User: How does a binder grip a mostly helical patch where greasy side chains sit among acids and amides? The target is a glyoxalase/bleomycin resistance protein/dioxygenase superfamily protein from Piscibacillus halophilus, and the design is a 94-residue minibinder.

Target: MSEKFIERIDAVFLPVNDLEKSLQWYQETFNFEIVWRNERMVGLLIVPNVGFHLVEVPDWKPDNRYTPINFAVKNADDVREILINQGVKVSEWRQGQPKRFDFWDLSGNAISLIEL

Starting binder: GEEEAEEILRELEELKAEGRRVFKELAAKDPSPEVRKLYKKFLVYGMNLRDYLRGEIPAKKFAEAVGGSDRTPRDVLEEVKALLEEAKRLLAAQ

Model: It has to cover nonpolar surface while leaving polar groups with partners or access to water. All structures and effects described here are computed predictions, with no binding measurements behind them.

Initially, the binder's second helix lays Tyr39, Leu43 and Met47 across the target's Asp78, Glu81, Ile82 and Asn85, while binder Arg36 and Lys40 add hydrogen bonds. Lys16, on the first helix, pairs with target Asp78, and the binder's loop residue Ile57 rests against target Lys74.

User: What does Asp51→Glu do in the binder's second helix?

Model: It is predicted to improve binding, and this mutant becomes the running best. Both side chains only graze target Lys74 and Asn75, so the contacts don't explain the gain. Glutamate's extra length may bring its charge nearer the lysine.

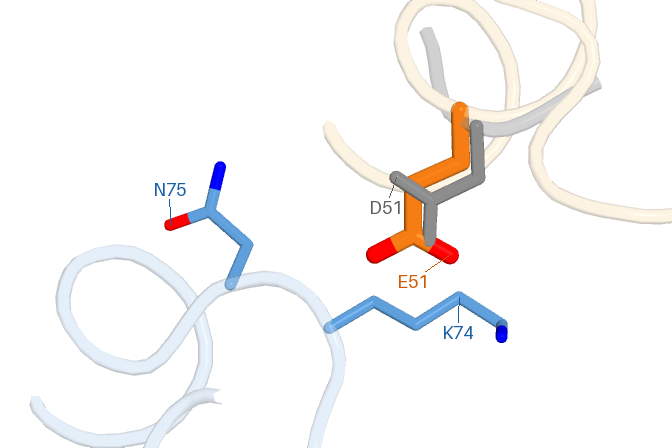
Asp51→Glu near target Lys74 and Asn75, with the old side chain gray, the new one orange and target residues blue. Here and below, any dashes link polar atoms that lie close in one sampled model; a bond that most other predictions lack is treated as absent in the text.

User: And Glu56→Gln, in the binder loop nearby?

Model: Predicted binding is about the same, so Glu56 stays. The neutral glutamine settles against target Lys74, which glutamate only brushes, and binder Arg36 gains contact with target Asn85, without evident benefit.

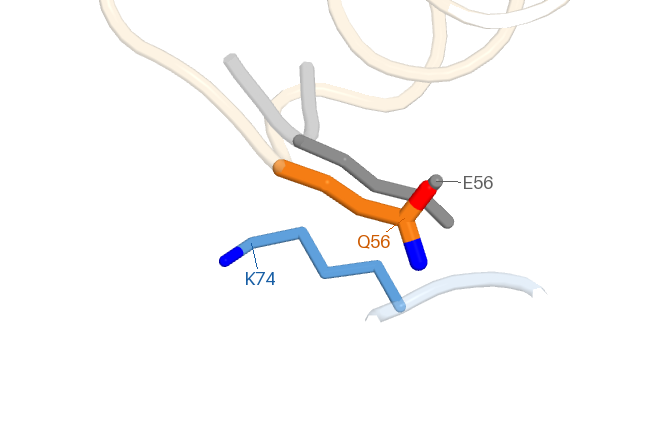
Glu56→Gln beside target Lys74.

User: What about Leu43→Trp on the second helix?

Model: This mutant is predicted to bind far more weakly. Leucine nestles against target Glu81 and Ile82, whereas with tryptophan the binder cannot be placed reliably. The large indole may not fit there.

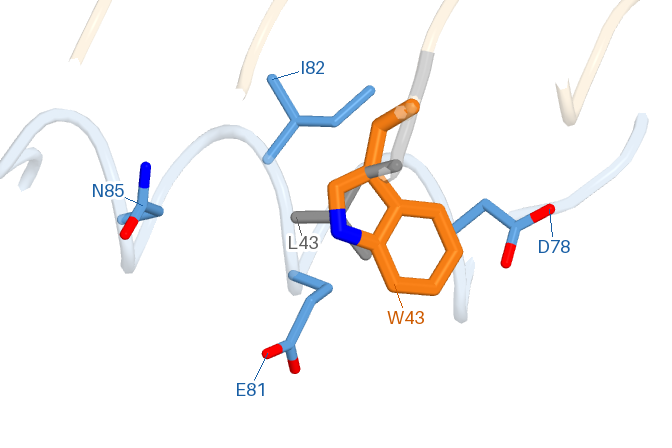
Leu43→Trp with target Asp78, Glu81, Ile82 and Asn85.

User: How does Leu43→Phe fare?

Model: It is predicted to impair binding severely. Again there is no trustworthy arrangement from which to read new contacts. A flat, rigid ring plausibly matches the surface at target Ile82 less well than leucine's branched tip.

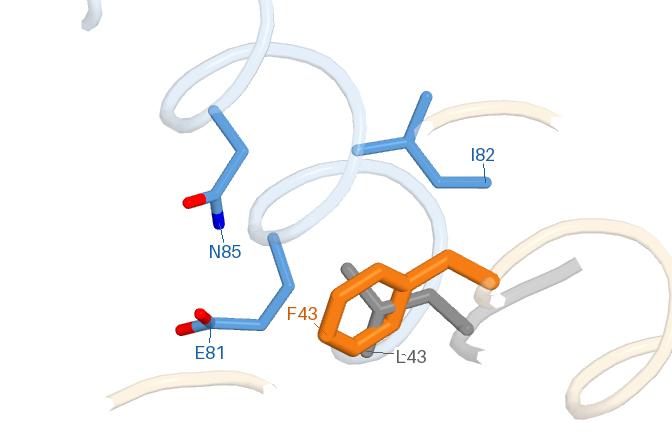
Leu43→Phe near target Glu81, Ile82 and Asn85.

User: And Leu43→Lys?

Model: Much weaker binding is predicted, and the binder's placement is uncertain. Lysine could in principle pair with target Glu81, but taking its charge out of water beside Ile82 probably costs more than that would return.

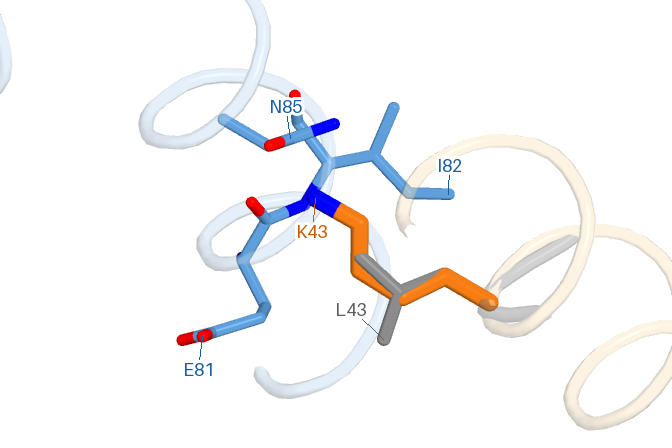
Leu43→Lys, overlaid on the earlier design's pose, with target Glu81, Ile82 and Asn85.

User: What happens with Met47→Ser, one turn along the helix?

Model: The mutation is predicted to impair binding greatly. Methionine lies against target Asp78 and Ile82. Serine still touches Asp78 and hydrogen-bonds to it, but no longer reaches Ile82. Neither that bond nor a new contact between binder Arg36 and target Asn85 seems to replace the nonpolar cover.

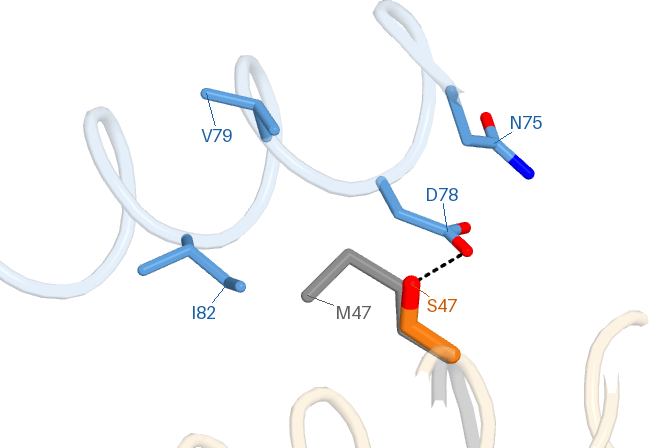
Met47→Ser among target Asn75, Asp78, Val79 and Ile82.

User: What does Leu43→Met do?

Model: This mutant is predicted to bind far more weakly. Methionine keeps leucine's contacts with target Glu81 and Ile82 and adds Asn85, while binder Arg50 gains a salt bridge to target Asp78. The contacts therefore don't account for the loss. Together with the other replacements here, it suggests that leucine's compact, branched shape matters beyond being greasy.

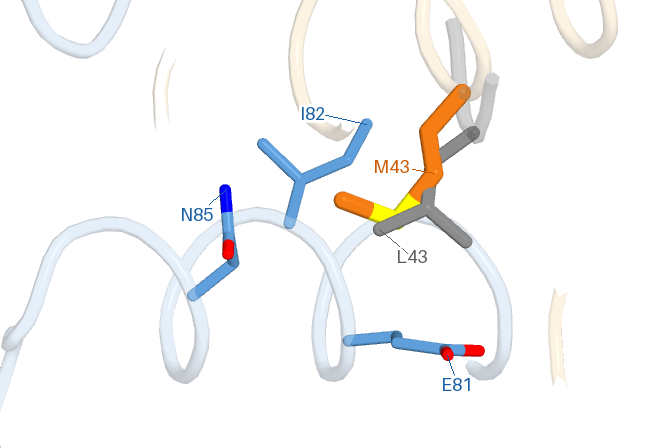
Leu43→Met beside target Glu81, Ile82 and Asn85.

User: And Arg36→Asn, earlier in that helix?

Model: It is predicted to impair binding sharply, so the running best still carries only Asp51→Glu. Either residue hydrogen-bonds to target Asn85 through its own backbone, leaving the drop unexplained by contacts. Losing length or positive charge near an acidic surface may be responsible.

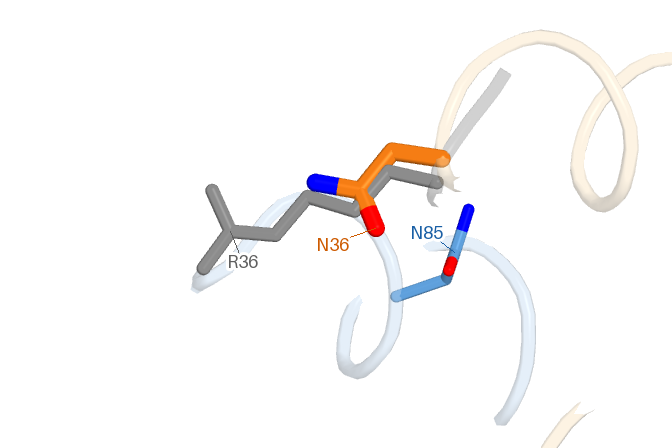
Arg36→Asn next to target Asn85.

User: What about Lys40→Arg, also on the second helix?

Model: The mutant is predicted to bind more tightly and becomes the running best. Before this mutation, with Glu51 in place, lysine simply leans on target Gln86. Arginine keeps that contact and hydrogen-bonds to the backbone of target Glu28 and Thr29, while binder Arg36 settles against target Asn85 and Gln86. Arginine's broad guanidinium group can donate to neighboring carbonyls at once, which probably helps.

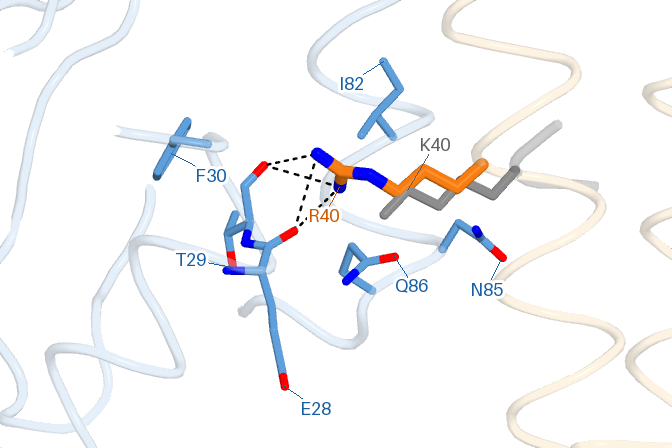
Lys40→Arg with target Glu28, Thr29, Phe30, Ile82, Asn85 and Gln86.

User: How does Tyr39→Val, next door, compare?

Model: Binding is predicted to be much weaker, so Tyr39 stays. Tyrosine lies along target Glu81 and Asn85 and hydrogen-bonds to Glu81, whereas valine, short and lacking a hydroxyl, touches only Asn85. Binder Arg36 also loses contact with target Gln86. New salt bridges from binder Arg20 to target Glu81 and from binder Arg50 to target Asp78 apparently cannot compensate.

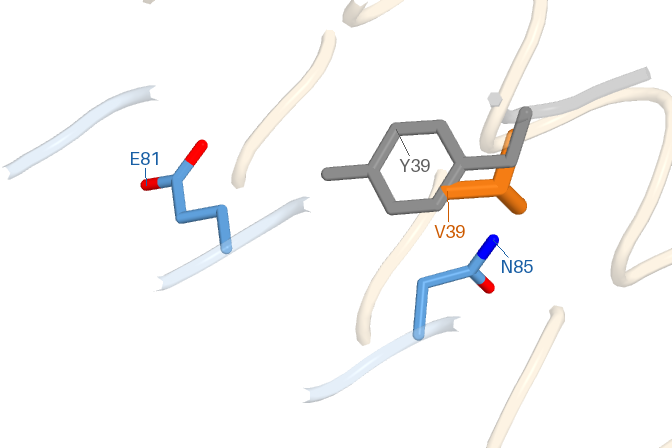
Tyr39→Val beside target Glu81 and Asn85.

User: What does Lys16→Arg do on the first helix?

Model: It leaves predicted binding essentially unchanged and is not kept. Both residues form a salt bridge with target Asp78, which suggests that either positive group serves.

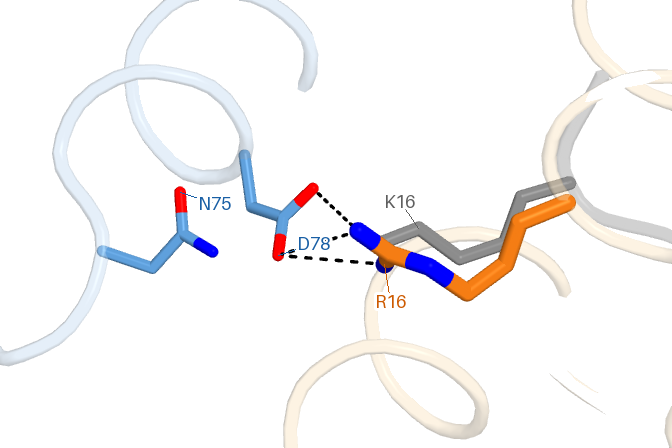
Lys16→Arg near target Asn75 and Asp78.

User: And Lys24→Arg, on the same helix?

Model: This is predicted to improve binding, and it joins Glu51 and Arg40 in the running best. Lysine has no lasting contact with the target, but arginine forms a salt bridge with target Glu81, and binder Arg20 comes to rest against that same residue. Arginine's slightly longer reach may be what closes the gap.

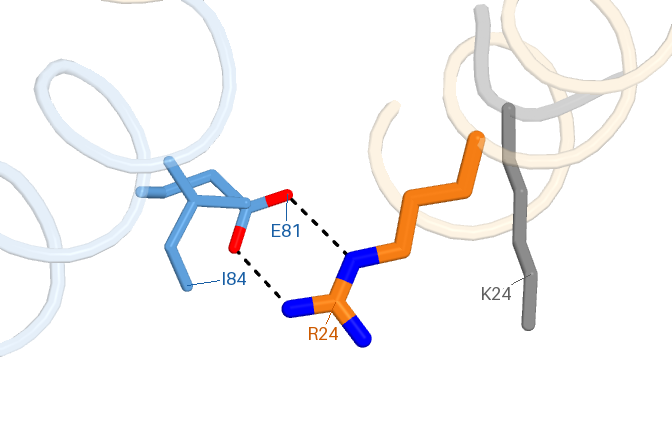
Lys24→Arg with target Glu81 and Ile84.

User: What about Ala82→Glu in the binder's fourth helix?

Model: No appreciable change in binding is predicted, and alanine stays. Neither side chain engages the target, so the added charge presumably has little to act on.

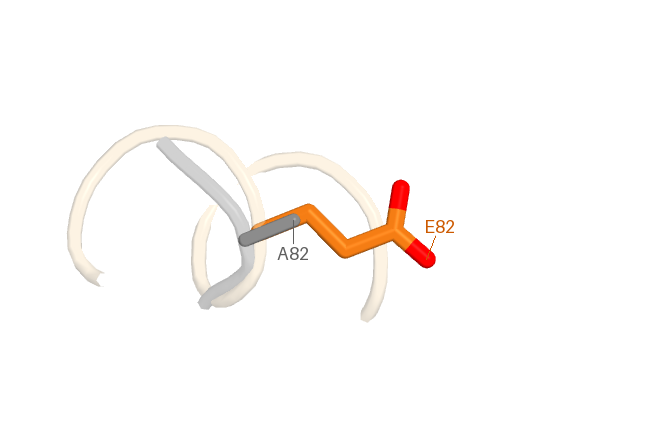
Ala82→Glu, with no target residue close enough to draw.

User: How does Arg36→Lys turn out?

Model: It is predicted to bind about as tightly, so Arg36 remains. Lysine keeps the backbone hydrogen bond to target Asn85 but gives up arginine's close fit against Asn85 and Gln86, while binder Arg40 gains some contact with Gln86. Set beside the asparagine mutant, this suggests that a long, positive side chain matters more than that fit.

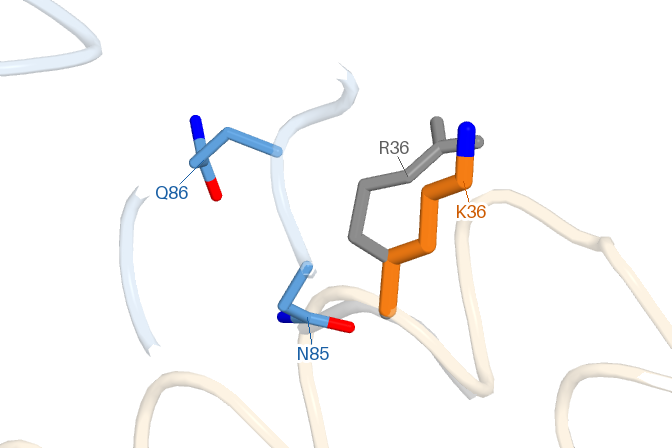
Arg36→Lys beside target Asn85 and Gln86.

User: And Thr72→Ser, in a binder loop?

Model: Predicted binding holds level, and the mutation is left out. It removes a methyl group at a position with no consistent target contact before or after.

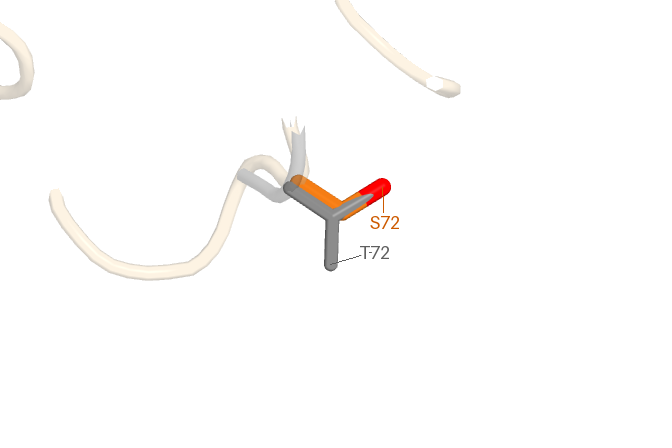
Thr72→Ser, with no target residue near enough to show.

User: What does Leu38→Arg do?

Model: It makes little difference to predicted binding, so the running best stands. Although on the binder's second helix, neither residue holds a contact with the target, so this position probably points away from it.

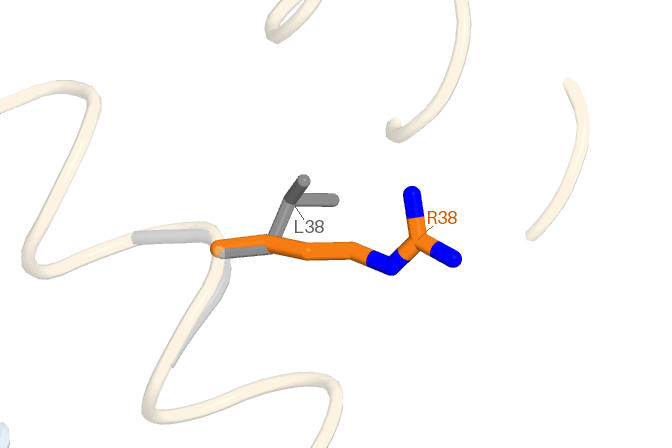
Leu38→Arg, with no target residue within drawing range.

User: Which design comes out best overall?

Model: The one combining Asp51→Glu, Lys40→Arg and Lys24→Arg. It is predicted to bind far more tightly than the starting binder, and its interface is modelled with confidence.

Final binder: GEEEAEEILRELEELKAEGRRVFRELAAKDPSPEVRKLYRKFLVYGMNLREYLRGEIPAKKFAEAVGGSDRTPRDVLEEVKALLEEAKRLLAAQ

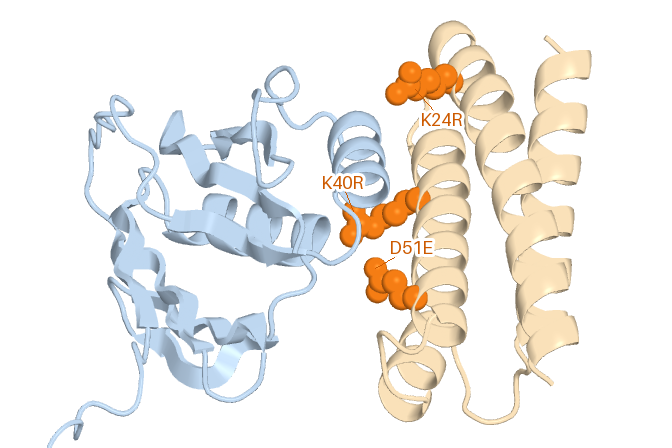
The whole final complex, with the target pale blue, the binder pale orange and side chains that differ from the start as orange spheres.

User: So what does this target want from a binder?

Model: The predictions favor a closely fitted core on the binder's second helix: leucine at 43 and a long nonpolar side chain such as methionine at 47 over target Ile82, with tyrosine at 39 hydrogen-bonding to target Glu81.

Around that core they favor long, positive side chains. Arginine is preferred at binder position 40, reaching the backbone of target Glu28 and Thr29, and at 24, pairing with target Glu81. Lysine or arginine serves at 16 and 36. At the edge, glutamate is preferred to aspartate at 51, and in the final model it joins binder Glu56 and Ile57 against target Lys74.

They argue against aromatic rings, lysine or methionine at 43, and against shortening the side chains at 36, 39 or 47. An extra hydrogen bond or salt bridge is not expected to rescue binding once the core fit is lost.